Client: Which surface of the bacterial RQC P-site tRNA stabilizing factor does this antibody Fv cover?

The target sequence is MRLDKYLKVSRLIKRRPVANEACDAGRITVNGKVAKASLNVKVGDVIEITFGDKKVKVEVLSIEETYKKEEAKELYKVL

The starting Fv is VH: EVKLVESGGGLVKPGGSLKLSCTASGISLSNHFLSWVRQIPEKRLEWVASINVYGSISYPDSVKGRFTISRDNVRNILYLQMSSLRSEDTALYYCARGRELNYWGQGTLVTVSS VL: DIVMTQAAFSNPVTLGTSASISCRSTKSLLDDEGNTFLYWYLQKPGQSPQLLIYQGSELASGVPDRFSSSGSGTDFTLRISRVEAEDVGVYYCAQRLDTPRTFGGGTKLEIK

Predicted starting complex, target first:
């Protein structure tokens, strides 16, 4: 699954175009490296997202697609 | 290719117990949503258990307290421990992977009869 | 619980013609984000169910585009264009908006 889609499906970033822009701006790292929106996310990857003055760090638990809002948090573990 | 195979079904008396297994090959059960669904032959399908990626478990009221879903990610096996079995539990039991029930096994028959 | 209702039989169809299968739910399957939690499964004779349609109208992997699903809210139709012999079986609608997930009683597709 592409990183931009994963961020949207997991609801870490609400909109896919916003996720794309965050990747282009260097605000998203995967396993410590700035990541492109096209990166294939794998289970066990560590994603760090910078939201202005806030940072969110997660471990990918599942790349299984989900559509239910309440299930989106099942895709990752907050570190 | 991708295969889910249930086992452990059989004839059991009311009040008895059975443990079903679902073995997977060509497909990982780890980090996936897993379910058990049962079917009275050629009749209604009924969801009976699910387990999410965190290990959170859900049951319908019809089996709650009697059935226990569990998984062994190392062996790639899904289980259903059934106890206090009733005649209405007689069905073909399928395991399934995915939130949309994307992959199904072939089923194992459980018959609860005097 | 959301009740899903289907007729037990479709009208028999001639091979190569279109078939339609109806499904109704006791509650709208649309969530507050515009997702429709309607699903279709096919059970061919002697086989387990297989996913055909998810999220209202999305085709599952490997399902030919002669299958489609339409409808909104509480009324849904699975359409099969150019029916083939391998389409014979029982078609189940299902919902996943609410727990418990529930299935319709199934509609048997019959060839003339």
């Amino acid at each position: 699954m592409r990183l931009d889609k994963y961020l949207k499906v997991s609801r870490l970033i609400k909109r896919r175009p916003v996720a794309n822009e965050a990747c282009d701006a260097g605000r998203i790292t995967v396993n410590g490296k700035v990541a492109k929106a096209s990166l294939n996310v794998k289970v066990g990857d560590v994603i760090e997202i910078t939201f202005g003055d806030k940072k969110v760090k997660v471990e990918v638990l599942s790349i299984e697609e989900t559509y239910k809002k309440e299930e989106a948090k099942e895709l990752y573990k907050v570190l | 290719e991708v295969k889910l195979v249930e086992s452990g079904g059989g004839l059991v008396k009311p009040g008895g117990s059975l443990k079903l297994s679902c073995t997977a090959s060509g497909i990982s059960l780890s980090n996936h949503f897993l379910s058990w669904v049962r079917q009275i032959p050629e009749k209604r399908l009924e969801w009976v258990a699910s387990i999410n990626v965190y290990g959170s478990i859900s049951y319908p009221d019809s089996v709650k307290g009697r059935f226990t879903i569990s998984r062994d990610n190392v062996r790639n096996i899904l289980y259903l421990q059934m106890s206090s079995l009733r005649s209405e539990d007689t069905a073909l039991y399928y395991c399934a992977r995915g939130r949309e029930l994307n992959y199904w096994g072939q089923g194992t028959l459980v018959t609860v009869s005097s | 619980d959301i009740v899903m209702t289907q007729a037990a039989f479709s009208n028999p169809v001639t091979l190569g013609t279109s078939a339609s299968i109806s499904c109704r739910s006791t509650k709208s399957l649309l969530d507050d984000e515009g997702n429709t939690f309607l699903y279709w499964y096919l059970q061919k004779p002697g086989q387990s169910p297989q996913l055909l349609i998810y999220q209202g109208s999305e085709l599952a992997s490997g399902v030919p585009d002669r299958f489609s699903s339409s409808g909104s809210g509480t009324d849904f139709t699975l359409r099969i264009s150019r029916v083939e012999a391998e389409d014979v079986g029982v078609y189940y609608c299902a919902q996943r908006l609410d727990t418990p997930r529930t299935f319709g009683g199934g509609t048997k597709l019959e060839i003339k």

Consultant: Mostly a glutamate-rich loop and helix running from Leu61 to Tyr76, plus Val43 and Arg11. Numbering is sequential along each chain, with no antibody scheme applied. All structures and binding effects here are inferred by computation rather than observed. Each candidate is compared with the template, meaning the best design so far.

Client: Does light-chain E33V confer improved recognition of the target?

Consultant: No, predicted recognition worsens. Glu33 in CDR-L1 forms a salt bridge with the target's Arg11, whereas valine makes no steady contact. That charge pair probably matters, and the template keeps glutamate.

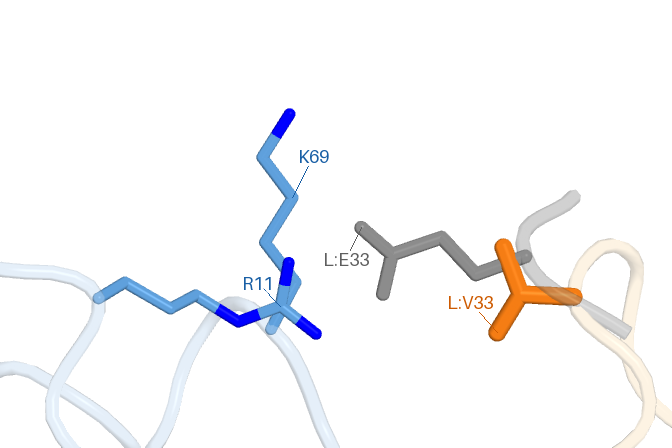
Light-chain E33V near the target's Arg11 and Lys69, with the old side chain gray, the new one orange and target residues blue. Each close-up shows one of several predicted models, with close polar atoms joined by dashes; the text goes by what most predictions agree on, which may be fewer bonds.

Client: Would you expect heavy-chain Y54K to loosen this binder's hold on the target?

Consultant: No, the predicted hold tightens greatly, and this becomes the template. Like the tyrosine, this CDR-H2 lysine packs against the target's Leu61 and Glu74 and hydrogen-bonds to the backbone of Lys73 and Tyr76, though it stops packing against Lys73. Light-chain Asn35 gains a hydrogen bond to the target's Tyr67 backbone, while some packing elsewhere goes. A positive charge may suit this acidic surface, but the contacts hardly explain so large a gain.

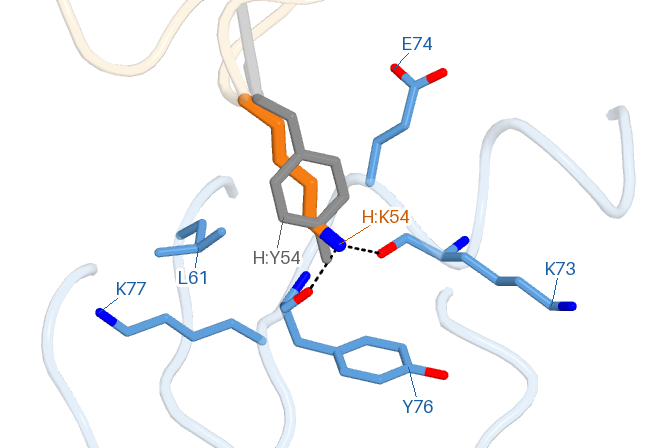
Heavy-chain Y54K with the target's Leu61, Lys73, Glu74, Tyr76 and Lys77.

Client: If light-chain R96P and D98R were made, would binding to the target suffer?

Consultant: Yes, predicted binding would suffer, so neither is kept. In CDR-L3, Arg96 makes a backbone hydrogen bond with the target's Lys68 and a salt bridge with Glu71; proline makes neither. Asp98 only grazes Lys68, and arginine there finds no steady partner. Light-chain contacts with the target's Tyr67 also fall away. Proline may distort the loop, but the two effects cannot be separated.

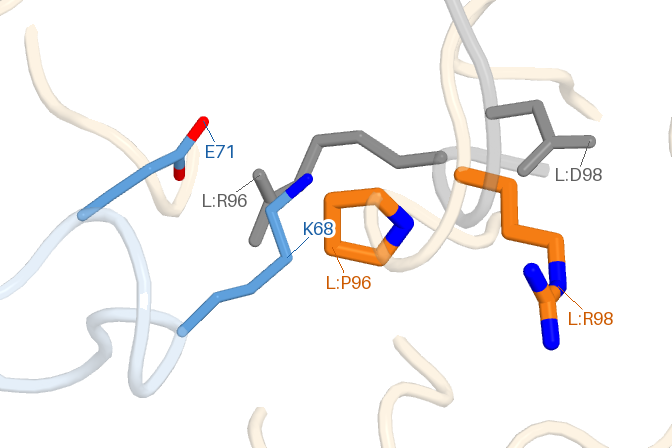
Light-chain R96P and D98R with the target's Lys68 and Glu71.

Client: Does heavy-chain N31H make this a better binder?

Consultant: No, it is predicted to be about the same, and the template stands. In CDR-H1, histidine matches asparagine's packing against the target's Val43 and its backbone hydrogen bond to Ser62.

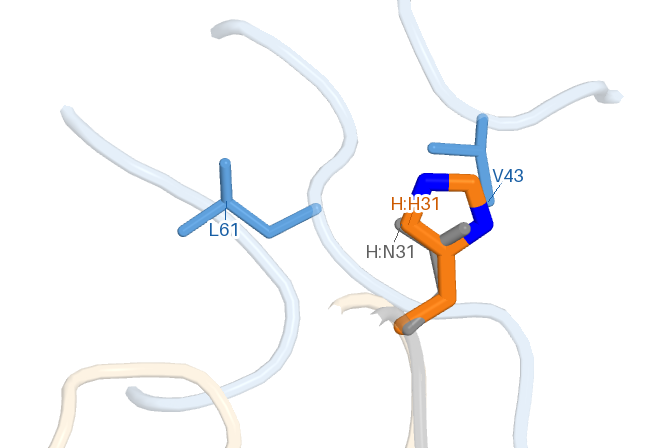
Heavy-chain N31H beside the target's Val43 and Leu61.

Client: Do heavy-chain R99I and light-chain F37M improve recognition?

Consultant: No, modelled recognition worsens, and both are dropped. Arg99 in CDR-H3 forms salt bridges with the target's Glu64, Glu71 and Glu74. Isoleucine instead packs against Glu64 and Thr66, with a backbone hydrogen bond to Glu64. In CDR-L1, Phe37 rests against the target's Tyr67 and Lys68, while methionine reaches only Lys68. Losing either the polar partner for the glutamates or the aromatic packing could be responsible.

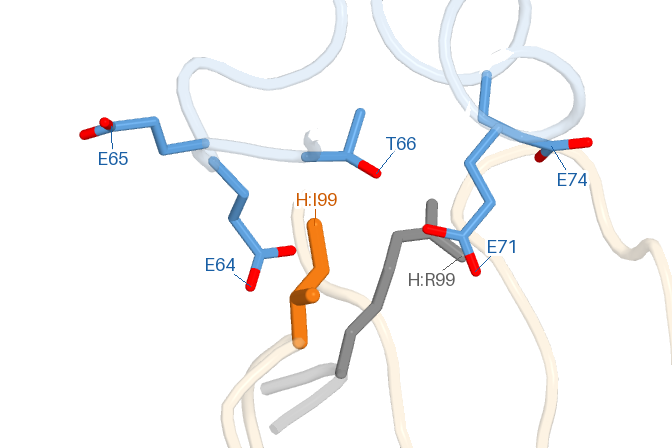
Heavy-chain R99I with the target's Glu64, Glu65, Thr66, Glu71 and Glu74.

Client: Would you expect light-chain D31I to loosen the hold?

Consultant: Yes, it loosens in the predictions, so Asp31 stays. Either side chain only brushes the target's Tyr67, but nearby light-chain Asn35 loses its hydrogen bond to that residue's backbone. Aspartate may help shape CDR-L1, though the direct contacts explain little.

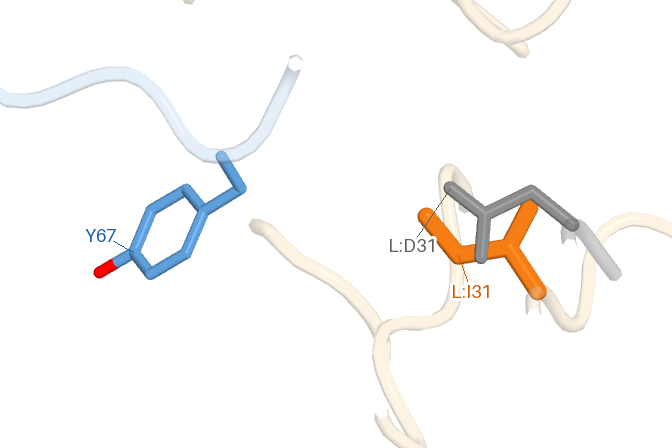
Light-chain D31I beside the target's Tyr67.

Client: If heavy-chain N31S and E100R were made, would binding suffer?

Consultant: No, predicted binding would actually improve, and both enter the template. Serine preserves the contacts with the target's Val43 and Ser62. In CDR-H3, Glu100 scarcely reaches the target's Tyr67, whereas arginine forms a salt bridge with Glu65. Heavy-chain Arg99 also gains a backbone hydrogen bond to the target's Glu64, although light-chain Asn35 loses its bond to Tyr67. Reversing a negative charge beside an acidic loop makes chemical sense, but neither mutation is isolated.

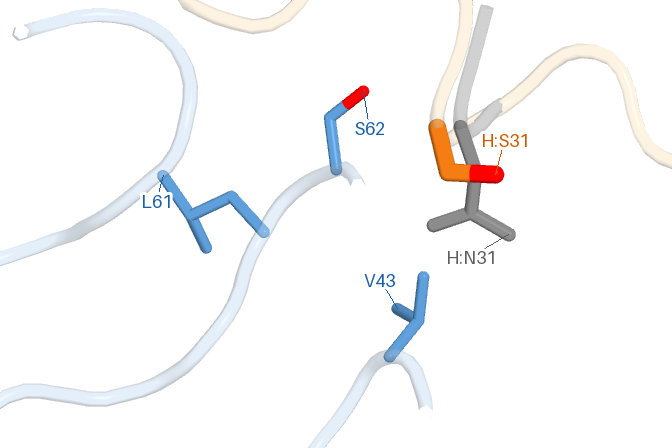
Heavy-chain N31S with the target's Val43, Leu61 and Ser62.

Client: Do light-chain F37V and R96F make this a better binder?

Consultant: No, a far worse one by prediction, and neither is kept. Valine loses Phe37's packing against the target's Tyr67 and Lys68, presumably being too short. Phe96 merely skims Lys68, without arginine's backbone hydrogen bond or its salt bridge to Glu71. Together they remove much of the light chain's grip on this loop.

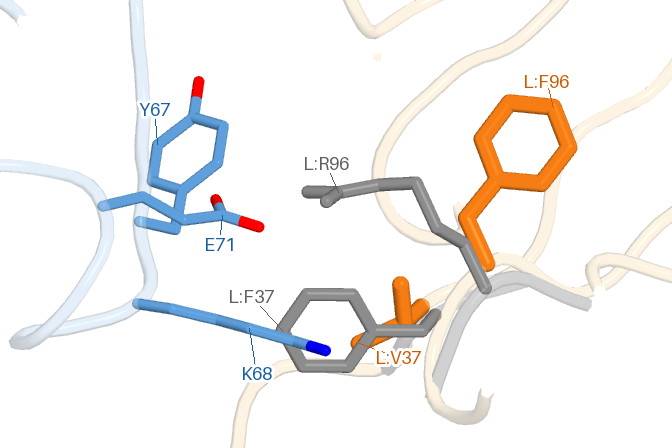
Light-chain F37V and R96F with the target's Tyr67, Lys68 and Glu71.

Client: Do heavy-chain S31M and G98R confer improved recognition?

Consultant: No, predicted recognition is essentially unaffected, so the template stands. Methionine still packs against the target's Val43 but lacks the bond to Ser62. In CDR-H3, Arg98 packs against the target's Glu64, which glycine hardly reaches. Heavy-chain Arg99 gains a salt bridge to Glu64 as heavy-chain Phe33 loses its backbone bond there. Gains and losses may cancel.

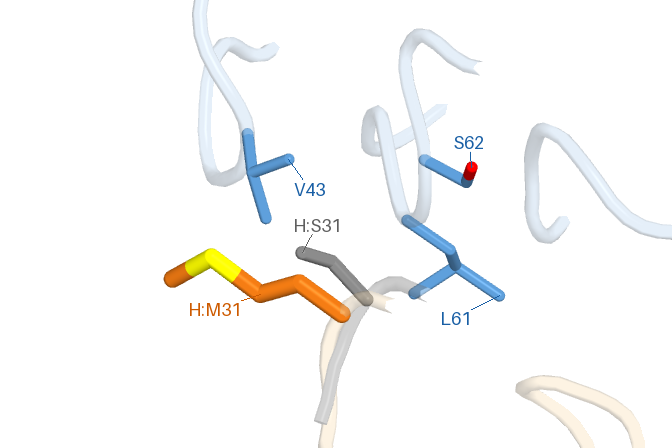
Heavy-chain S31M with the target's Val43, Leu61 and Ser62.

Client: Would you expect heavy-chain S31L to loosen the hold?

Consultant: Yes, the computed hold loosens, and serine stays. Leucine keeps the packing against the target's Val43, but the backbone hydrogen bonds from this position to Ser62 and from heavy-chain Phe33 to Glu64 both go. The methionine candidate loses these too, but there Arg98 may compensate.

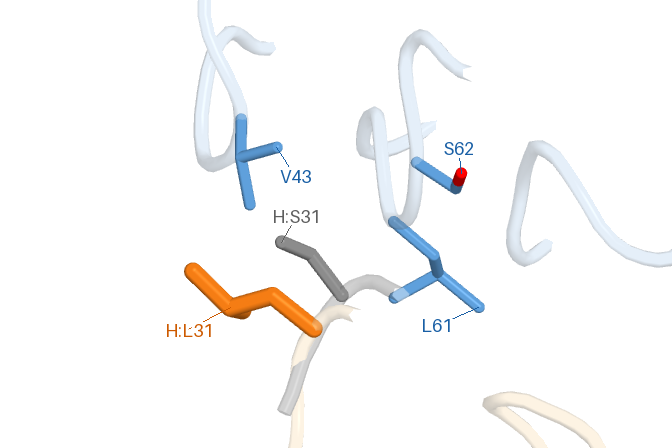
Heavy-chain S31L with the target's Val43, Leu61 and Ser62.

Client: If heavy-chain S31T were made, would binding suffer?

Consultant: No, it is predicted to hold steady, leaving the template unchanged. Threonine packs against the target's Val43 and loses the Ser62 bond, so that bond seems dispensable by itself. Heavy-chain Phe33 keeps its bond to the target's Glu64, and heavy-chain His32 gains packing there.

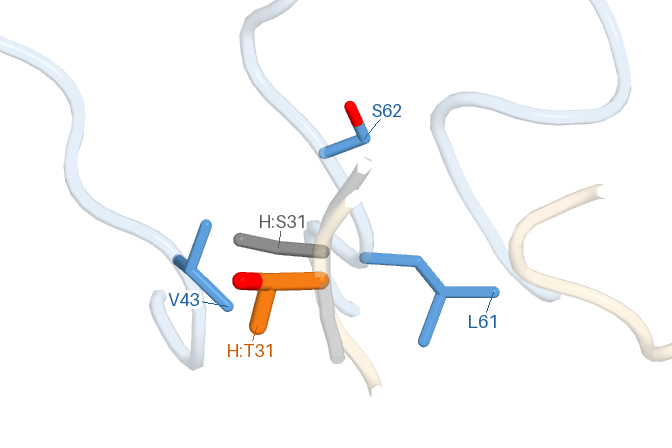
Heavy-chain S31T with the target's Val43, Leu61 and Ser62.

Client: Do heavy-chain H32T and F33L make this a better binder?

Consultant: No, it is modelled as much the same, and neither is adopted. In CDR-H1, Thr32 hydrogen-bonds to the target's Glu64, which His32 only brushes in this template, while Leu33 gives up Phe33's backbone bond to it. Heavy-chain Arg99 adds a salt bridge there. It looks like an even exchange of partners for Glu64.

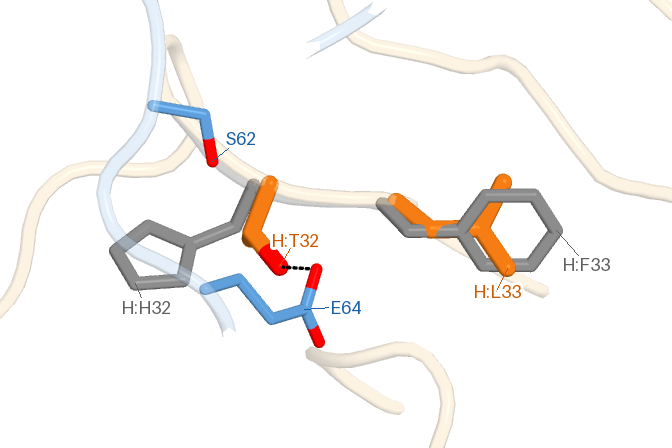
Heavy-chain H32T and F33L with the target's Ser62 and Glu64.

Client: Does light-chain R96W improve recognition?

Consultant: No, predicted recognition barely changes, so arginine stays. Tryptophan keeps the backbone hydrogen bond to the target's Lys68. It loses the salt bridge to Glu71 but also removes a positive charge close to Lys68, and those effects may offset each other.

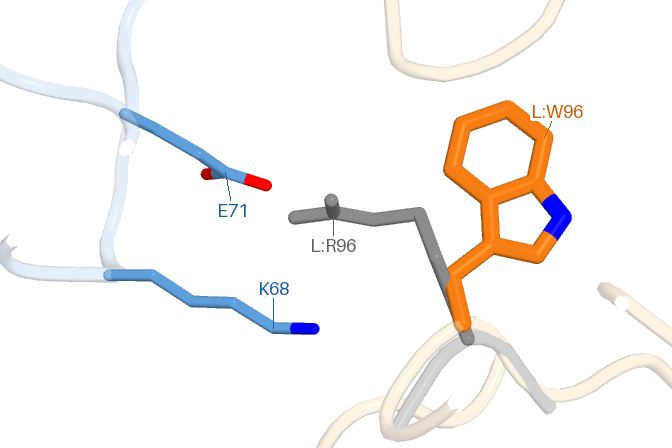
Light-chain R96W with the target's Lys68 and Glu71.

Client: Would you expect light-chain R96H to loosen the hold?

Consultant: No, the predicted hold is about unchanged, and the template stands. Histidine makes the same trade as tryptophan. Both retain the backbone bond to the target's Lys68, unlike the proline and phenylalanine candidates. That suggests the bond matters more than the salt bridge, although those candidates each carry a second mutation.

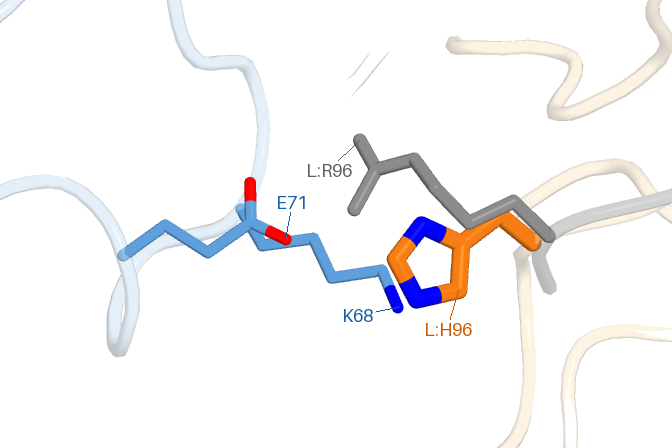
Light-chain R96H with the target's Lys68 and Glu71.

Client: If heavy-chain V53L were made, would binding suffer?

Consultant: Yes, computed binding would suffer, so valine stays. In CDR-H2, Val53 packs against the target's Leu61, and leucine reaches Ser62 as well. However, heavy-chain Lys54 loses its packing on Leu61, and heavy-chain Phe33 its backbone bond to Glu64. The extra bulk may push these neighbors out of place.

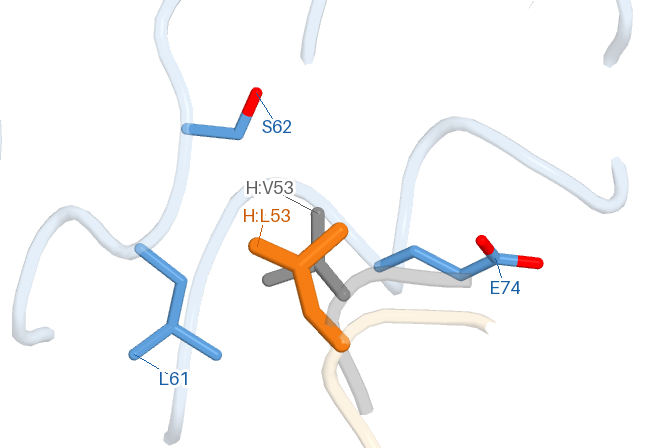
Heavy-chain V53L with the target's Leu61, Ser62 and Glu74.

Client: Does heavy-chain R99Y make this a better binder?

Consultant: Yes, the predictions say it does, and it becomes the template. Arginine's salt bridges to the target's Glu71 and Glu74 go, as does its backbone bond to Glu64. Tyrosine packs against Glu64, Thr66 and Glu71 and hydrogen-bonds to Glu74. Light-chain Asp32 also gains a salt bridge with the target's Lys69, against which light-chain Glu33 now packs. A broad ring with a polar tip, which isoleucine lacks, appears to serve better here than charge.

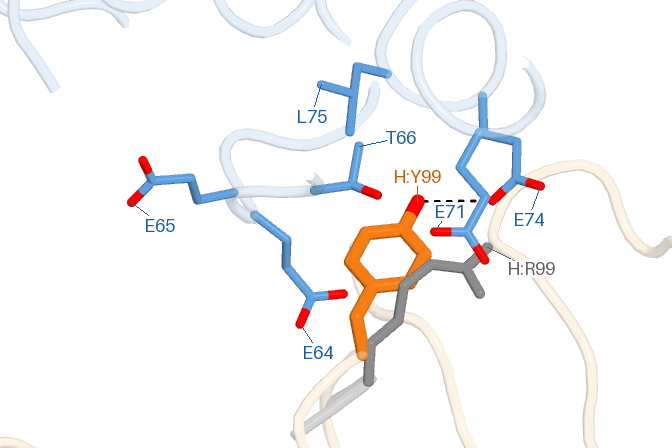
Heavy-chain R99Y with the target's Glu64, Glu65, Thr66, Glu71, Glu74 and Leu75.

Client: Does heavy-chain H32R confer improved recognition?

Consultant: No, predicted recognition worsens, and histidine stays. His32 now packs against the target's Glu64, but arginine hardly touches it and forms no salt bridge. An opposite charge seems of little use unless it is positioned to pair.

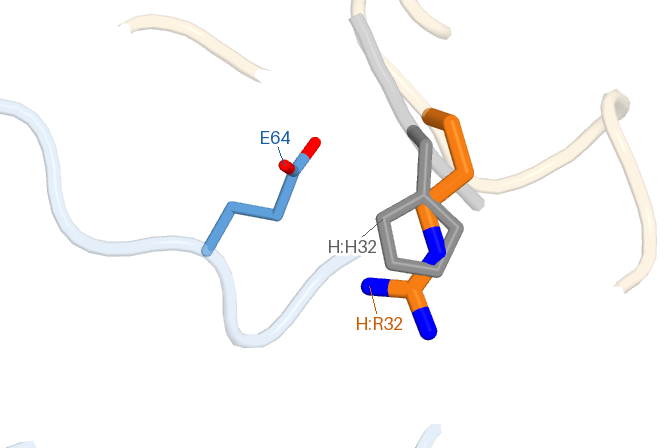
Heavy-chain H32R beside the target's Glu64.

Client: Would you expect heavy-chain H32F to loosen the hold?

Consultant: No, the modelled hold is about the same, so the template stands. Phenylalanine packs against the target's Glu64 as histidine does, and heavy-chain Tyr99 gains a backbone hydrogen bond there. Staying in contact with Glu64 seems to count for more than polarity.

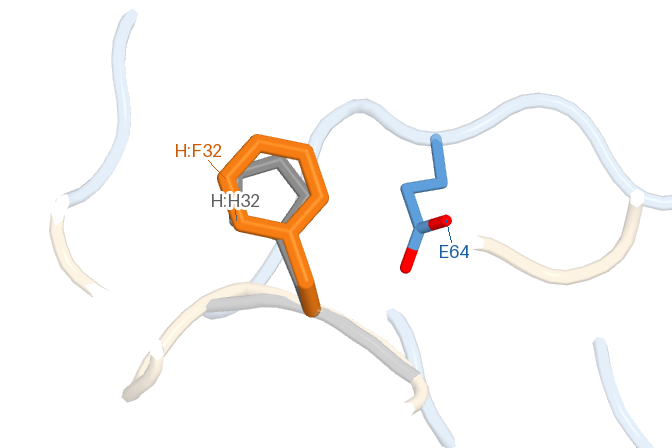
Heavy-chain H32F beside the target's Glu64.

Client: Which design is best overall?

Consultant: The one carrying heavy-chain N31S, Y54K, R99Y and E100R, with the light chain unchanged. It is predicted to bind far better than the start, and its interface is modelled with confidence.

Its sequence is VH: EVKLVESGGGLVKPGGSLKLSCTASGISLSSHFLSWVRQIPEKRLEWVASINVKGSISYPDSVKGRFTISRDNVRNILYLQMSSLRSEDTALYYCARGYRLNYWGQGTLVTVSS VL: DIVMTQAAFSNPVTLGTSASISCRSTKSLLDDEGNTFLYWYLQKPGQSPQLLIYQGSELASGVPDRFSSSGSGTDFTLRISRVEAEDVGVYYCAQRLDTPRTFGGGTKLEIK

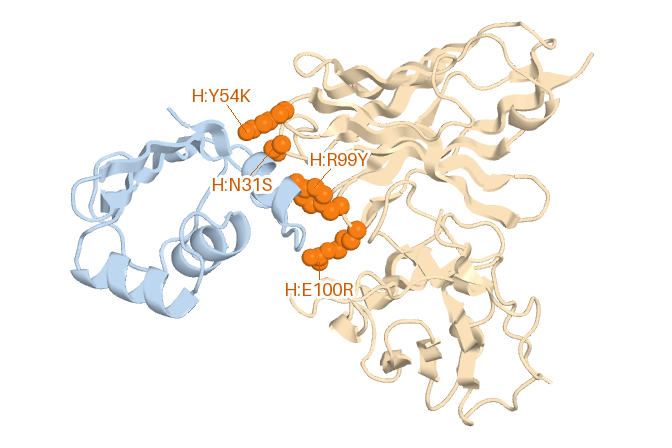
The whole final complex, with the target pale blue, the binder pale orange and side chains that differ from the start as orange spheres.

Client: So what does this target want from a binder?

Consultant: On the heavy chain, the predictions favor lysine at 54 by the target's Leu61 and Glu74, a compact valine at 53, and tyrosine at 99 to lie across the glutamates and hydrogen-bond to Glu74. They also favor arginine at 100 facing Glu65, though it appears only together with Ser31. Position 31 accepts several polar side chains, and 32 accepts histidine or phenylalanine against Glu64.

On the light chain, they favor acidic residues at 32 and 33 for the target's Lys69 and Arg11, and a backbone bond from 96 to Lys68, which arginine, histidine and tryptophan all preserve. Phe37 against the target's Tyr67 and Lys68 looks worth keeping, though it is never changed alone.

They disfavor leucine at heavy-chain 31 or 53, arginine at heavy-chain 32, and hydrophobic replacements for light-chain Asp31 or Glu33. Even on this acidic surface, positive charge appears to help only at particular positions.